The target was the C-phycocyanin beta subunit.

Target sequence: MAYDVFTKVVSQADSRGEFLSNEQLDALANVVKEGNKRLDVVNRITSNASTIVTNAARALFEEQPQLIAPGGNAYTNRRMAACLRDMEIILRYITYAILAGDASILDDRCLNGLRETYQALGTPGSSVAVGIQKMKEAAINIANDPNGITKGDCSALISEVASYFDRAAAAVA

Starting binder: NDDDDGSKFMTAILLLRLVINAAAIKMVEDLQNKQAPGNPEAKALFEKFKKVVEEEMEEIRKQLQ

In silico complex, binder last:
């Protein structure tokens, strides 16, 4: 967690009888600024969550039209709503992982046992994984939007965001 | 504008970030004062750091409204 970095840096300087240098304080300030970039990315994704889910589902169904044909897993209004709800829940837990800076809540509260659940329900996990990858593409595009408040080099944060989507897709595939 | 556990989790994380940032300011202030009492360089560096952190905390507060 970001707090551990502050505690470690301060404790090390204290043990040496030193005050913090300009370089050390600039590094700590950058940790704080990176937290704000993280928060901006989360807010952009959550503000566009309905569009991300809807567009990802549309792209999935264009690629796999059998899902919305008779006998398909998203055929009927009820099954379609369940599909969209599942995608929304997965996206929501990914935003929690981004905000927390680690995957533990995503794993423990969303992904644990999800493949087995889908197998028991007859839900094609590989199709869910494709849907998750479509959401990833949209989320990364939103996070990289130069017209937002997330400015400067965000490549590390974007790579982390992508990794949570990849983790979720692998968990259900 | 929601009542689900997800919105409460996000609010808790934002509040935690405010607490952590405030603690970081205090922690750095205490260290600078302990190791370099009355040192104008150490004080100037602290004030620069504090300003950056306070600006970030203000952004968090806007999102909690």
């Amino acid at each position: 967690m970001a707090y551990d970095v502050f505690t470690k840096v301060v404790s090390q300087a204290d043990s040496r009888g030193e005050f913090l240098s300009n370089e050390q304080l600039d590094a700590l300030a950058n940790v704080v600024k990176e937290g704000n970039k993280r928060l901006d990315v989360v807010n952009r994704i959550t503000s566009n969550a309905s569009t991300i889910v809807t567009n990802a589902a549309r792209a999935l169904f264009e690629e796999q039209p059998q899902l919305i044909a008779p006998g398909g897993n998203a055929y009927t209004n009820r099954r379609m709503a369940a599909c969209l709800r599942d995608m929304e829940i997965i996206l929501r837990y990914i935003t929690y992982a981004i905000l927390a800076g680690d995957a533990s809540i995503l794993d423990d509260r969303c992904l644990n046992g999800l493949r087995e659940t889908y197998q028991a329900l007859g839900t094609p996990g590989s199709s869910v994984a494709v849907g998750i990858q479509k959401m990833k593409e949209a989320a990364i595009n939103i996070a990289n939007d130069p017209n937002g408040i997330t400015k400067g080099d965000c490549s590390a944060l974007i790579s982390e965001v992508a990794s949570y989507f990849d983790r979720a897709a692998a968990a259900v595939a | 504008n929601d009542d689900d556990d997800g919105s409460k989790f996000m609010t808790a994380i934002l509040l935690l970030r405010l607490v952590i940032n405030a603690a970081a300011i205090k922690m750095v202030e205490d260290l600078q004062n302990k190791q370099a009492p009355g040192n104008p360089e150490a004080k100037a560096l602290f004030e620069k750091f504090k300003k950056v952190v306070e600006e970030e905390m203000e952004e968090i507060r806007k999102q909690l409204q």

All structures and the effects of all substitutions were inferred from computational predictions rather than measured.

## Design 1

With V28→L/F49→W/E59→R, predicted binding fell far below that of the starting binder, and no reliable pose emerged. Binder V28 had rested against target L20 and L25, and binder F49 against target F6, L25, L28 and A29, while binder E59 had no steady partner. The larger side chains may have overfilled this hydrophobic patch, though no single substitution could be blamed.

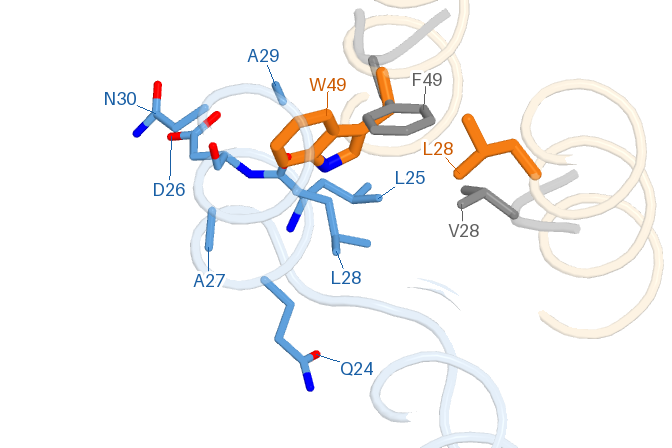
F49→W and V28→L overlaid on the earlier pose near target L25, L28 and A29, with old side chains gray, new ones orange and target residues blue. Each close-up shows one of several predicted models, with close polar atoms joined by dashes; only those that persist from model to model count as bonds in the text.

## Design 2

L14→Y/A24→R/E59→L came out ahead in the prediction and became the best design so far. On the binder's first helix, Y14 kept the leucine's contact with target L39 and added packing and a hydrogen bond with target N43. Binder R24 still touched target F6 and formed a salt bridge with target D4, which alanine could not do. Binder L59 made no steady contact. Either new polar interaction could have helped, but their effects were not separated.

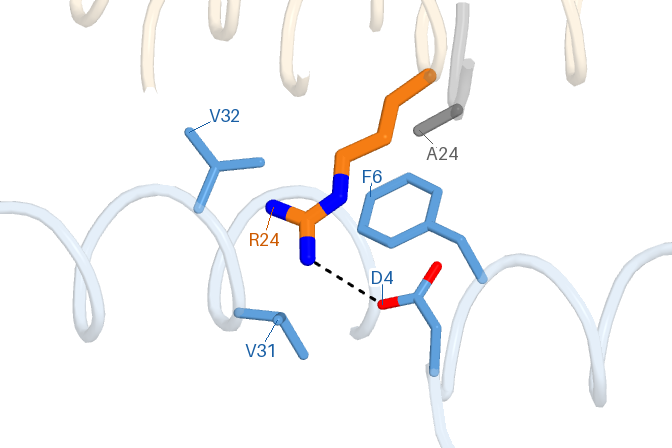
A24→R beside target D4 and F6.

## Design 3

L16→R improved predicted binding and was carried forward. Neither leucine nor arginine at this first-helix position touched the target consistently, so the contacts did not explain the gain.

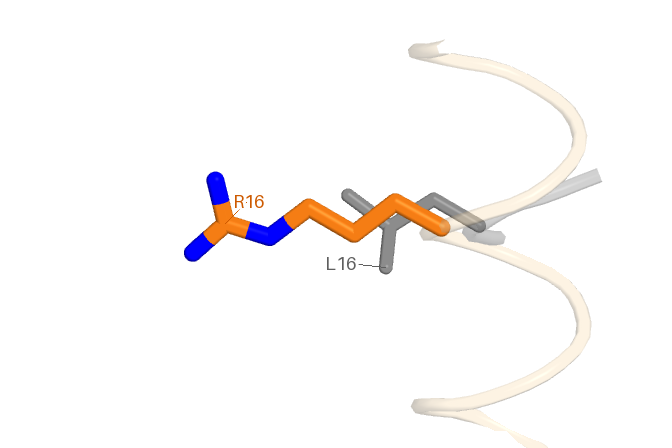
L16→R, with no target residue near enough to show.

## Design 4

Predicted affinity was lower with Y14→L/R24→V, and the pair was dropped. Binder L14 touched target L99 instead of L39 and N43. Binder V24 lay against target Y3 and F6 but had no charge to pair with target D4, and the binder shifted. This suggested that the tyrosine, the arginine or both had been useful.

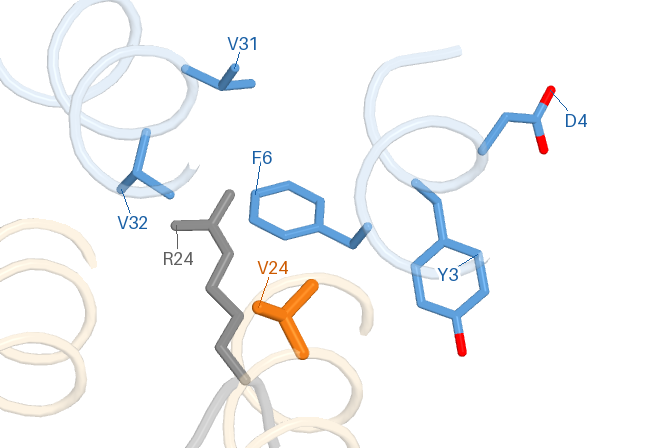
R24→V near target Y3, D4 and F6.

## Design 5

L59→V left predicted binding essentially unchanged, so leucine stayed. In the best design so far, this second-helix residue now touched target I149, and the smaller valine did too. Either hydrophobic side chain appeared adequate.

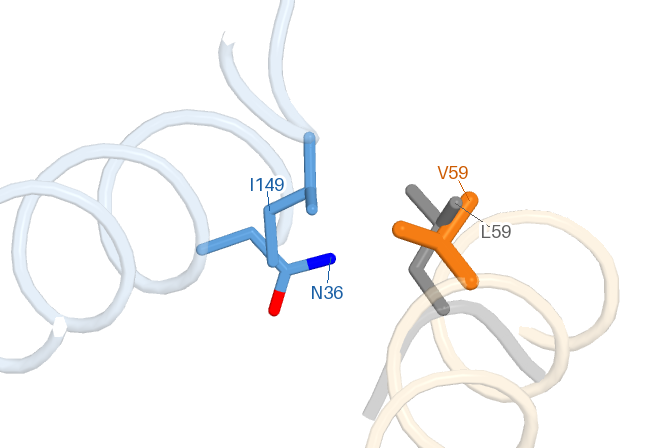
L59→V beside target I149 and N36.

## Design 6

E56→K came out far behind in the prediction, with no trustworthy pose, and was discarded. On the second helix, binder E56 had leaned on target V32 and K33 and hydrogen-bonded to target N36. Lysine probably suited this site poorly because its side chain cannot accept hydrogen bonds and would bring positive charge next to target K33.

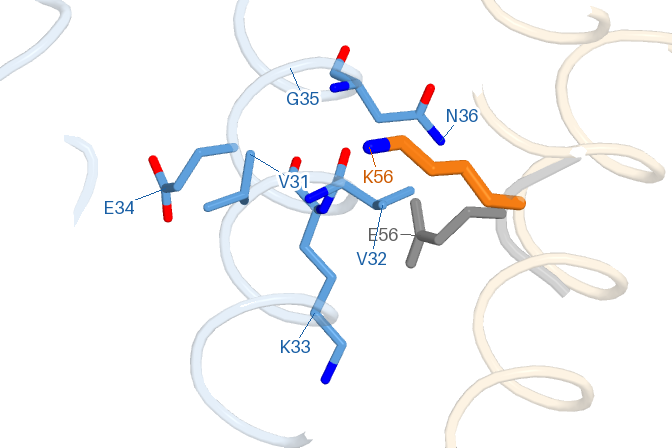
E56→K overlaid on the earlier pose near target V32, K33 and N36.

## Design 7

L31→P sharply reduced predicted binding and was not kept. Binder L31 had nestled among target V10, A13, D14 and L20, whereas the variant could not be placed reliably. Proline lacks both leucine's reach and the backbone amide hydrogen used in a helix, so it may have disturbed the packing and the first helix together.

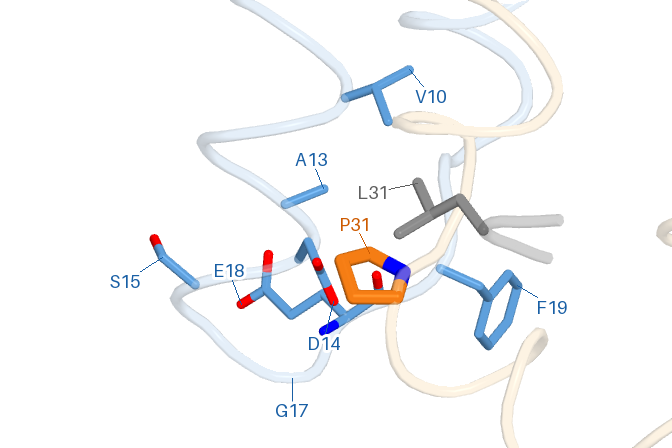
L31→P overlaid on the earlier pose near target V10, A13 and D14.

## Design 8

For E56→S, predicted affinity was lower, and glutamate stayed. Serine still hydrogen-bonded to target N36 but no longer reached target V32 and K33, and contacts near the binder's N-terminus rearranged. A hydrogen bond alone apparently could not replace glutamate's length and negative charge.

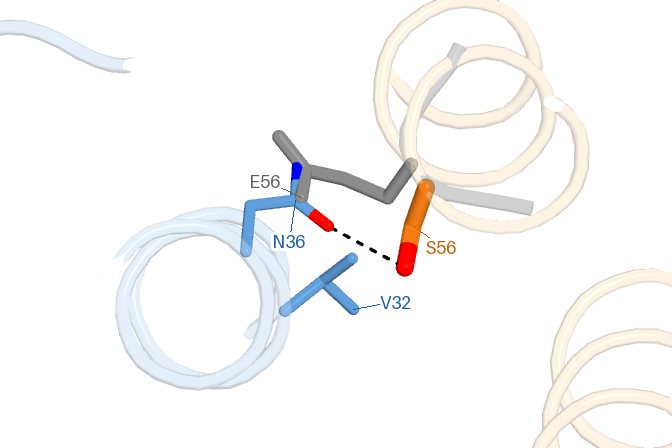
E56→S near target V32 and N36, with the old binder overlaid on the new pose.

## Design 9

Y14→R/F49→Y finished far behind the best design so far in the prediction. Binder R14 still contacted target L39 and N43, and binder Y49 kept phenylalanine's neighbours. However, the pose moved, separating binder V28, L31 and V53 from target F6, A13 and V32, respectively. A hydroxyl in the hydrophobic patch may have been costly, although the arginine could also have contributed.

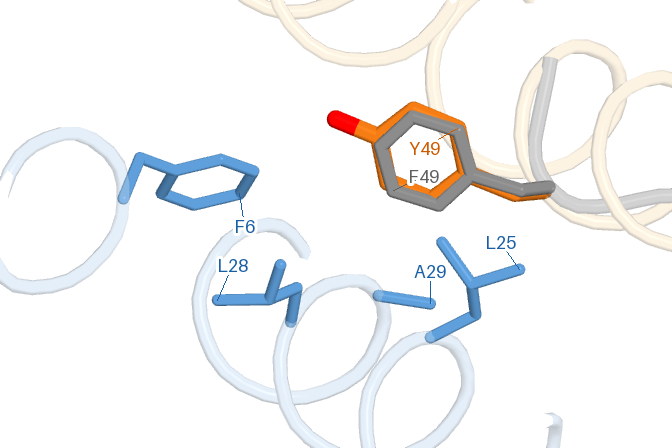
F49→Y among target F6, L25, L28 and A29.

## Design 10

L15→K/R17→Q gave higher predicted affinity and became the best design so far. Binder position 15 had no steady partner before or after, and binder Q17 lay against target L39 as arginine had, so the contacts offered no clear explanation. Binder R17 had been near target R38 in the starting design, making reduced charge repulsion one unconfirmed possibility.

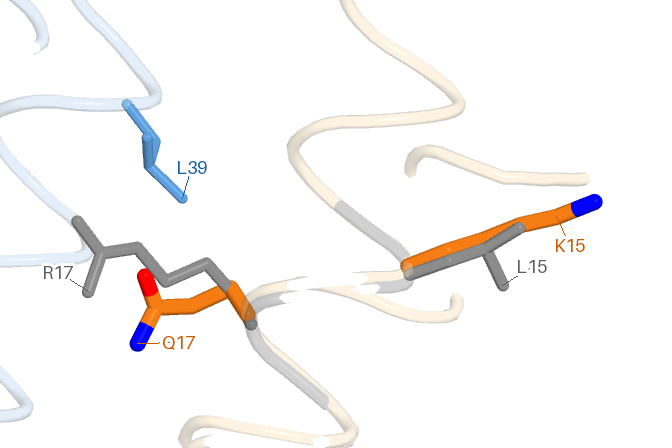
R17→Q and L15→K, shown with target L39.

## Design 11

Predicted binding was reduced by F9→L/Y14→R, and neither was kept. Binder F9 had spanned target Y96 and L99, but leucine reached only Y96. Binder R14 hydrogen-bonded to target N43 while losing tyrosine's contact with target L39. The aromatic rings may have covered this surface better, though their separate contributions were unknown.

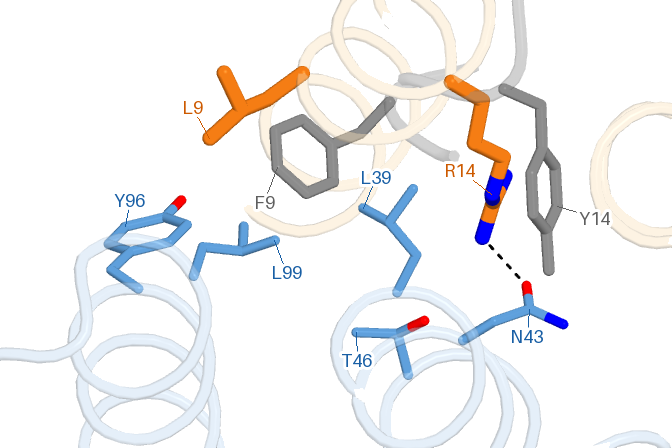
Y14→R and F9→L near target L39, N43, Y96 and L99.

## Design 12

D2→N/Q35→Y came out about level in the prediction and was not adopted. Binder N2 removed a negative charge near target E88 and only grazed that residue. Binder Y35 preserved glutamine's contacts with target D14, G17, E18 and F19, adding packing and a backbone hydrogen bond at D14. Losses elsewhere, including the hydrogen bond from binder K48 to target N22, may have offset any benefit.

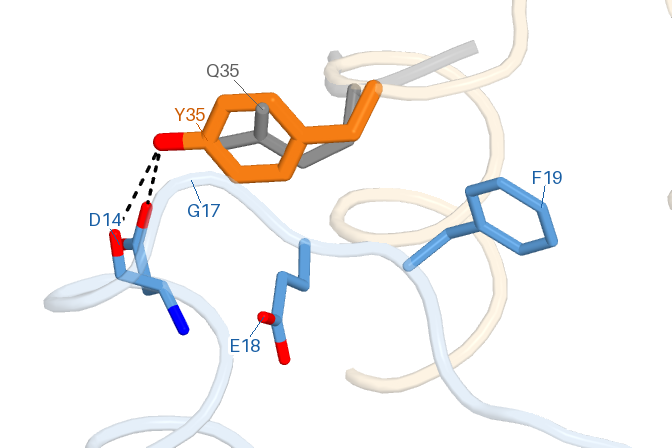
Q35→Y beside target D14, G17, E18 and F19.

## Design 13

With D2→N/Q35→Y/E56→S, predicted affinity was far lower than for the best design so far. Binder N2 brushed target Y93, and binder Y35 made the same contacts as in design 12. Binder S56 kept a hydrogen bond to target N36 but lost target V32 and K33. As the only difference from design 12, the serine accounted for the drop in this background.

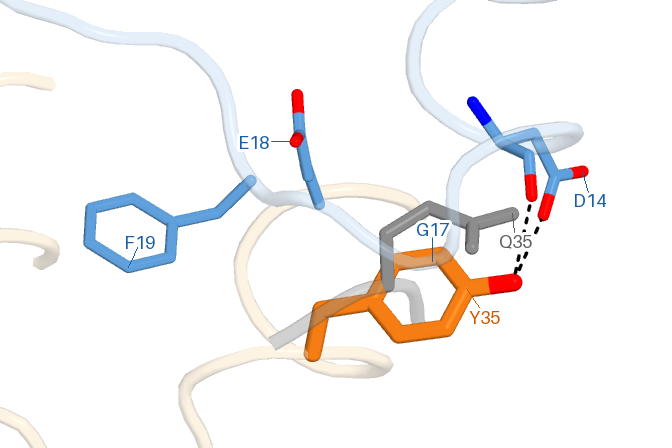
Q35→Y with target D14 and G17 to F19.

## Design 14

D2→N/K43→E made no appreciable difference to predicted binding and was set aside. Binder D2 had sat near the like-charged target E88, whereas asparagine had no steady partner. Binder position 43, on the second helix, made no steady contact with either charge, which may explain why the reversal was tolerated.

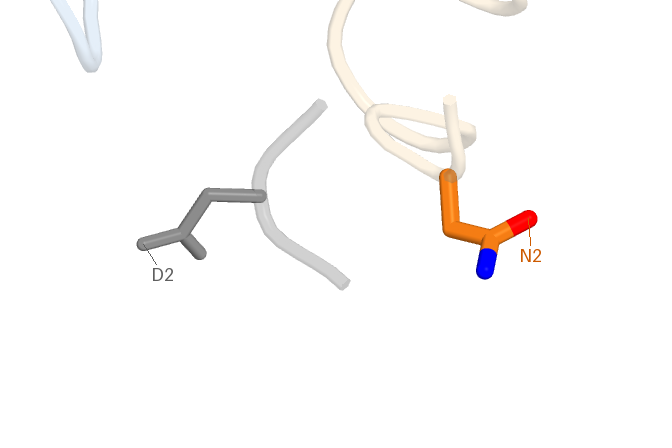
D2→N with the old binder overlaid on the new pose and no target residue near enough to show.

## Design 15

F9→V/V28→P came out behind in the prediction and was dropped. Binder V9 lost the ring's contacts with target Y96 and L99. Binder P28 still touched target F6 and L20, but neighbouring binder M27 parted from target V10. Lost hydrophobic coverage, helix strain from proline or both could have been responsible.

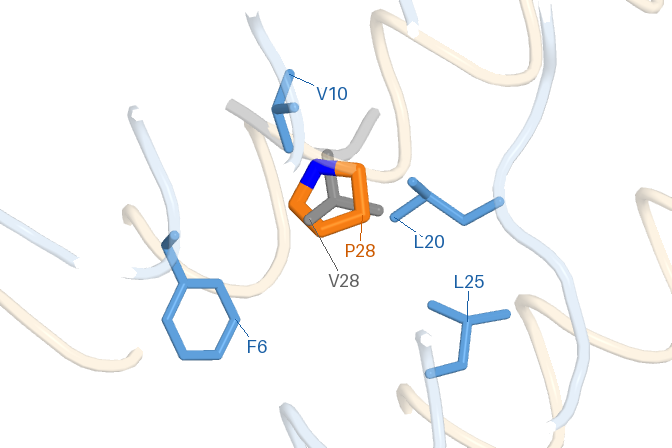
V28→P near target F6, V10, L20 and L25.

## Design 16

K34→Y/F49→Y greatly reduced predicted binding, gave no dependable pose and was discarded. Tyrosine could not reproduce the salt bridge between binder K34 and target D14, and at binder position 49 it added a polar group to a side chain with hydrophobic neighbours. Every design replacing binder F49 had fared very poorly, though always alongside other substitutions.

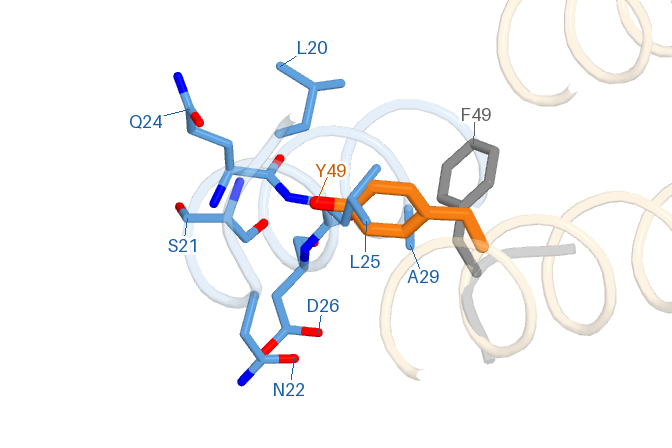
F49→Y overlaid on the earlier pose near target L25, D26 and A29.

## Design 17

With D2→N alone, predicted binding was about unchanged, and aspartate stayed. Asparagine removed the like-charge pairing with target E88 without finding a steady contact, suggesting that any repulsion at this end of the binder cost little.

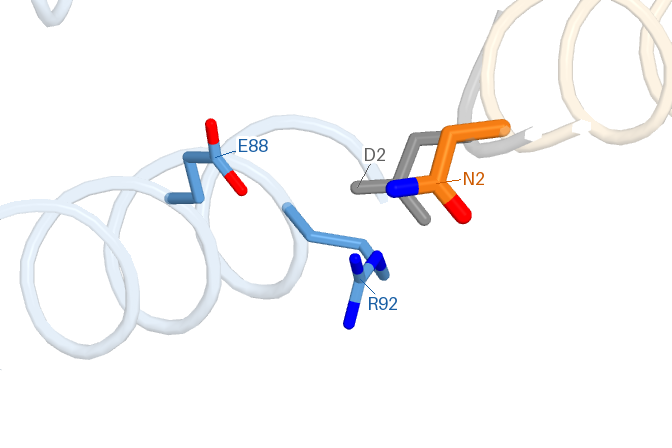
D2→N, shown with target E88 and R92.

## Design 18

E56→S, this time made on design 10, lowered predicted affinity and was not kept. Serine retained a backbone hydrogen bond with target N36 but lost the packing against target V32 and K33, and binder Q63 lost its hydrogen bond to target N43. The short, neutral side chain again seemed insufficient.

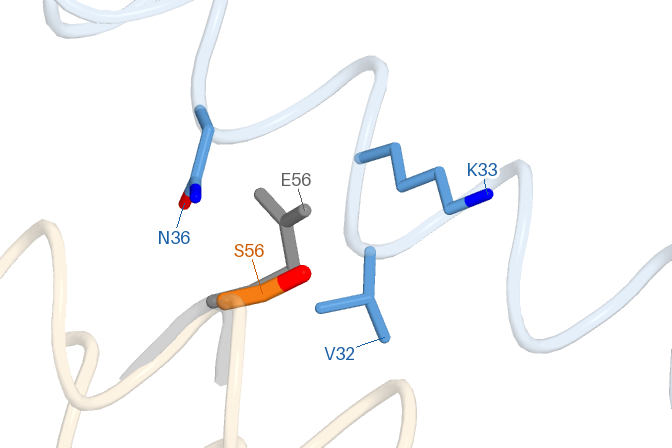
E56→S beside target V32, K33 and N36.

## Design 19

D3→S/M10→Q/Q35→V fell far behind in the prediction and was discarded. Binder D3 had only grazed target S50, but binder M10 had covered target V42, N43 and T46, and binder Q35 had hydrogen-bonded to target D14 while lying along the target's G17 to F19 loop. None of the replacements held a steady contact, and the pose moved. The losses at binder positions 10 and 35 seemed the likelier causes.

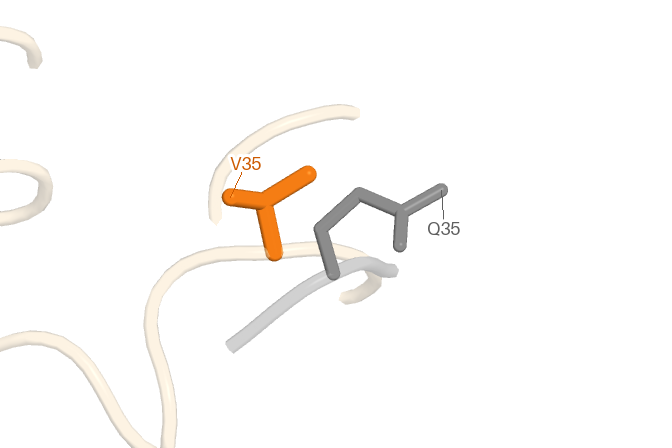
Q35→V with the old binder overlaid on the new pose and no target residue near enough to show.

## What the predictions favored

Design 10 was the best overall, with far higher predicted affinity than the start. It carried L14→Y/L15→K/L16→R/R17→Q/A24→R/E59→L.

Final binder: NDDDDGSKFMTAIYKRQLVINAARIKMVEDLQNKQAPGNPEAKALFEKFKKVVEEEMELIRKQLQ

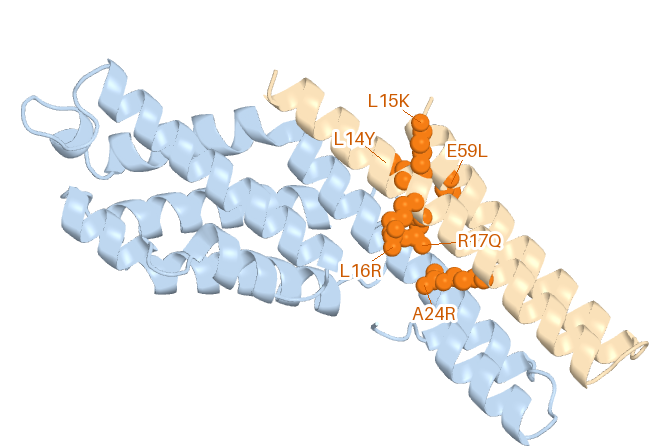
The final complex, with the target pale blue, the binder pale orange and the changed side chains as orange spheres.

The predictions favored a hydrophobic centre, with binder M27, V28, L31 and F49 covering the surface around target F6, V10, L20 and L25. Farther along, they favored aromatic binder F9 against target Y96 and L99, aromatic binder Y14 against target L39 and N43, and nonpolar binder M10 by target V42.

Around this packing, the preferred designs paired positive binder R24 and K34 with target D4 and D14, respectively, and gave binder position 35 a side chain able to hydrogen-bond to target D14. Much of this evidence came from combined substitutions. Single substitutions supported leucine at binder position 31, the long, acidic glutamate at 56 beside target K33 and N36, and, for no evident interface reason, arginine at 16. Binder positions 2, 43 and 59 tolerated some change.

The predictions argued against lysine or serine at binder position 56 and proline at 31. Less certainly, they disfavored proline at 28, smaller side chains at 9, arginine at 14, and a larger or more polar ring at 49.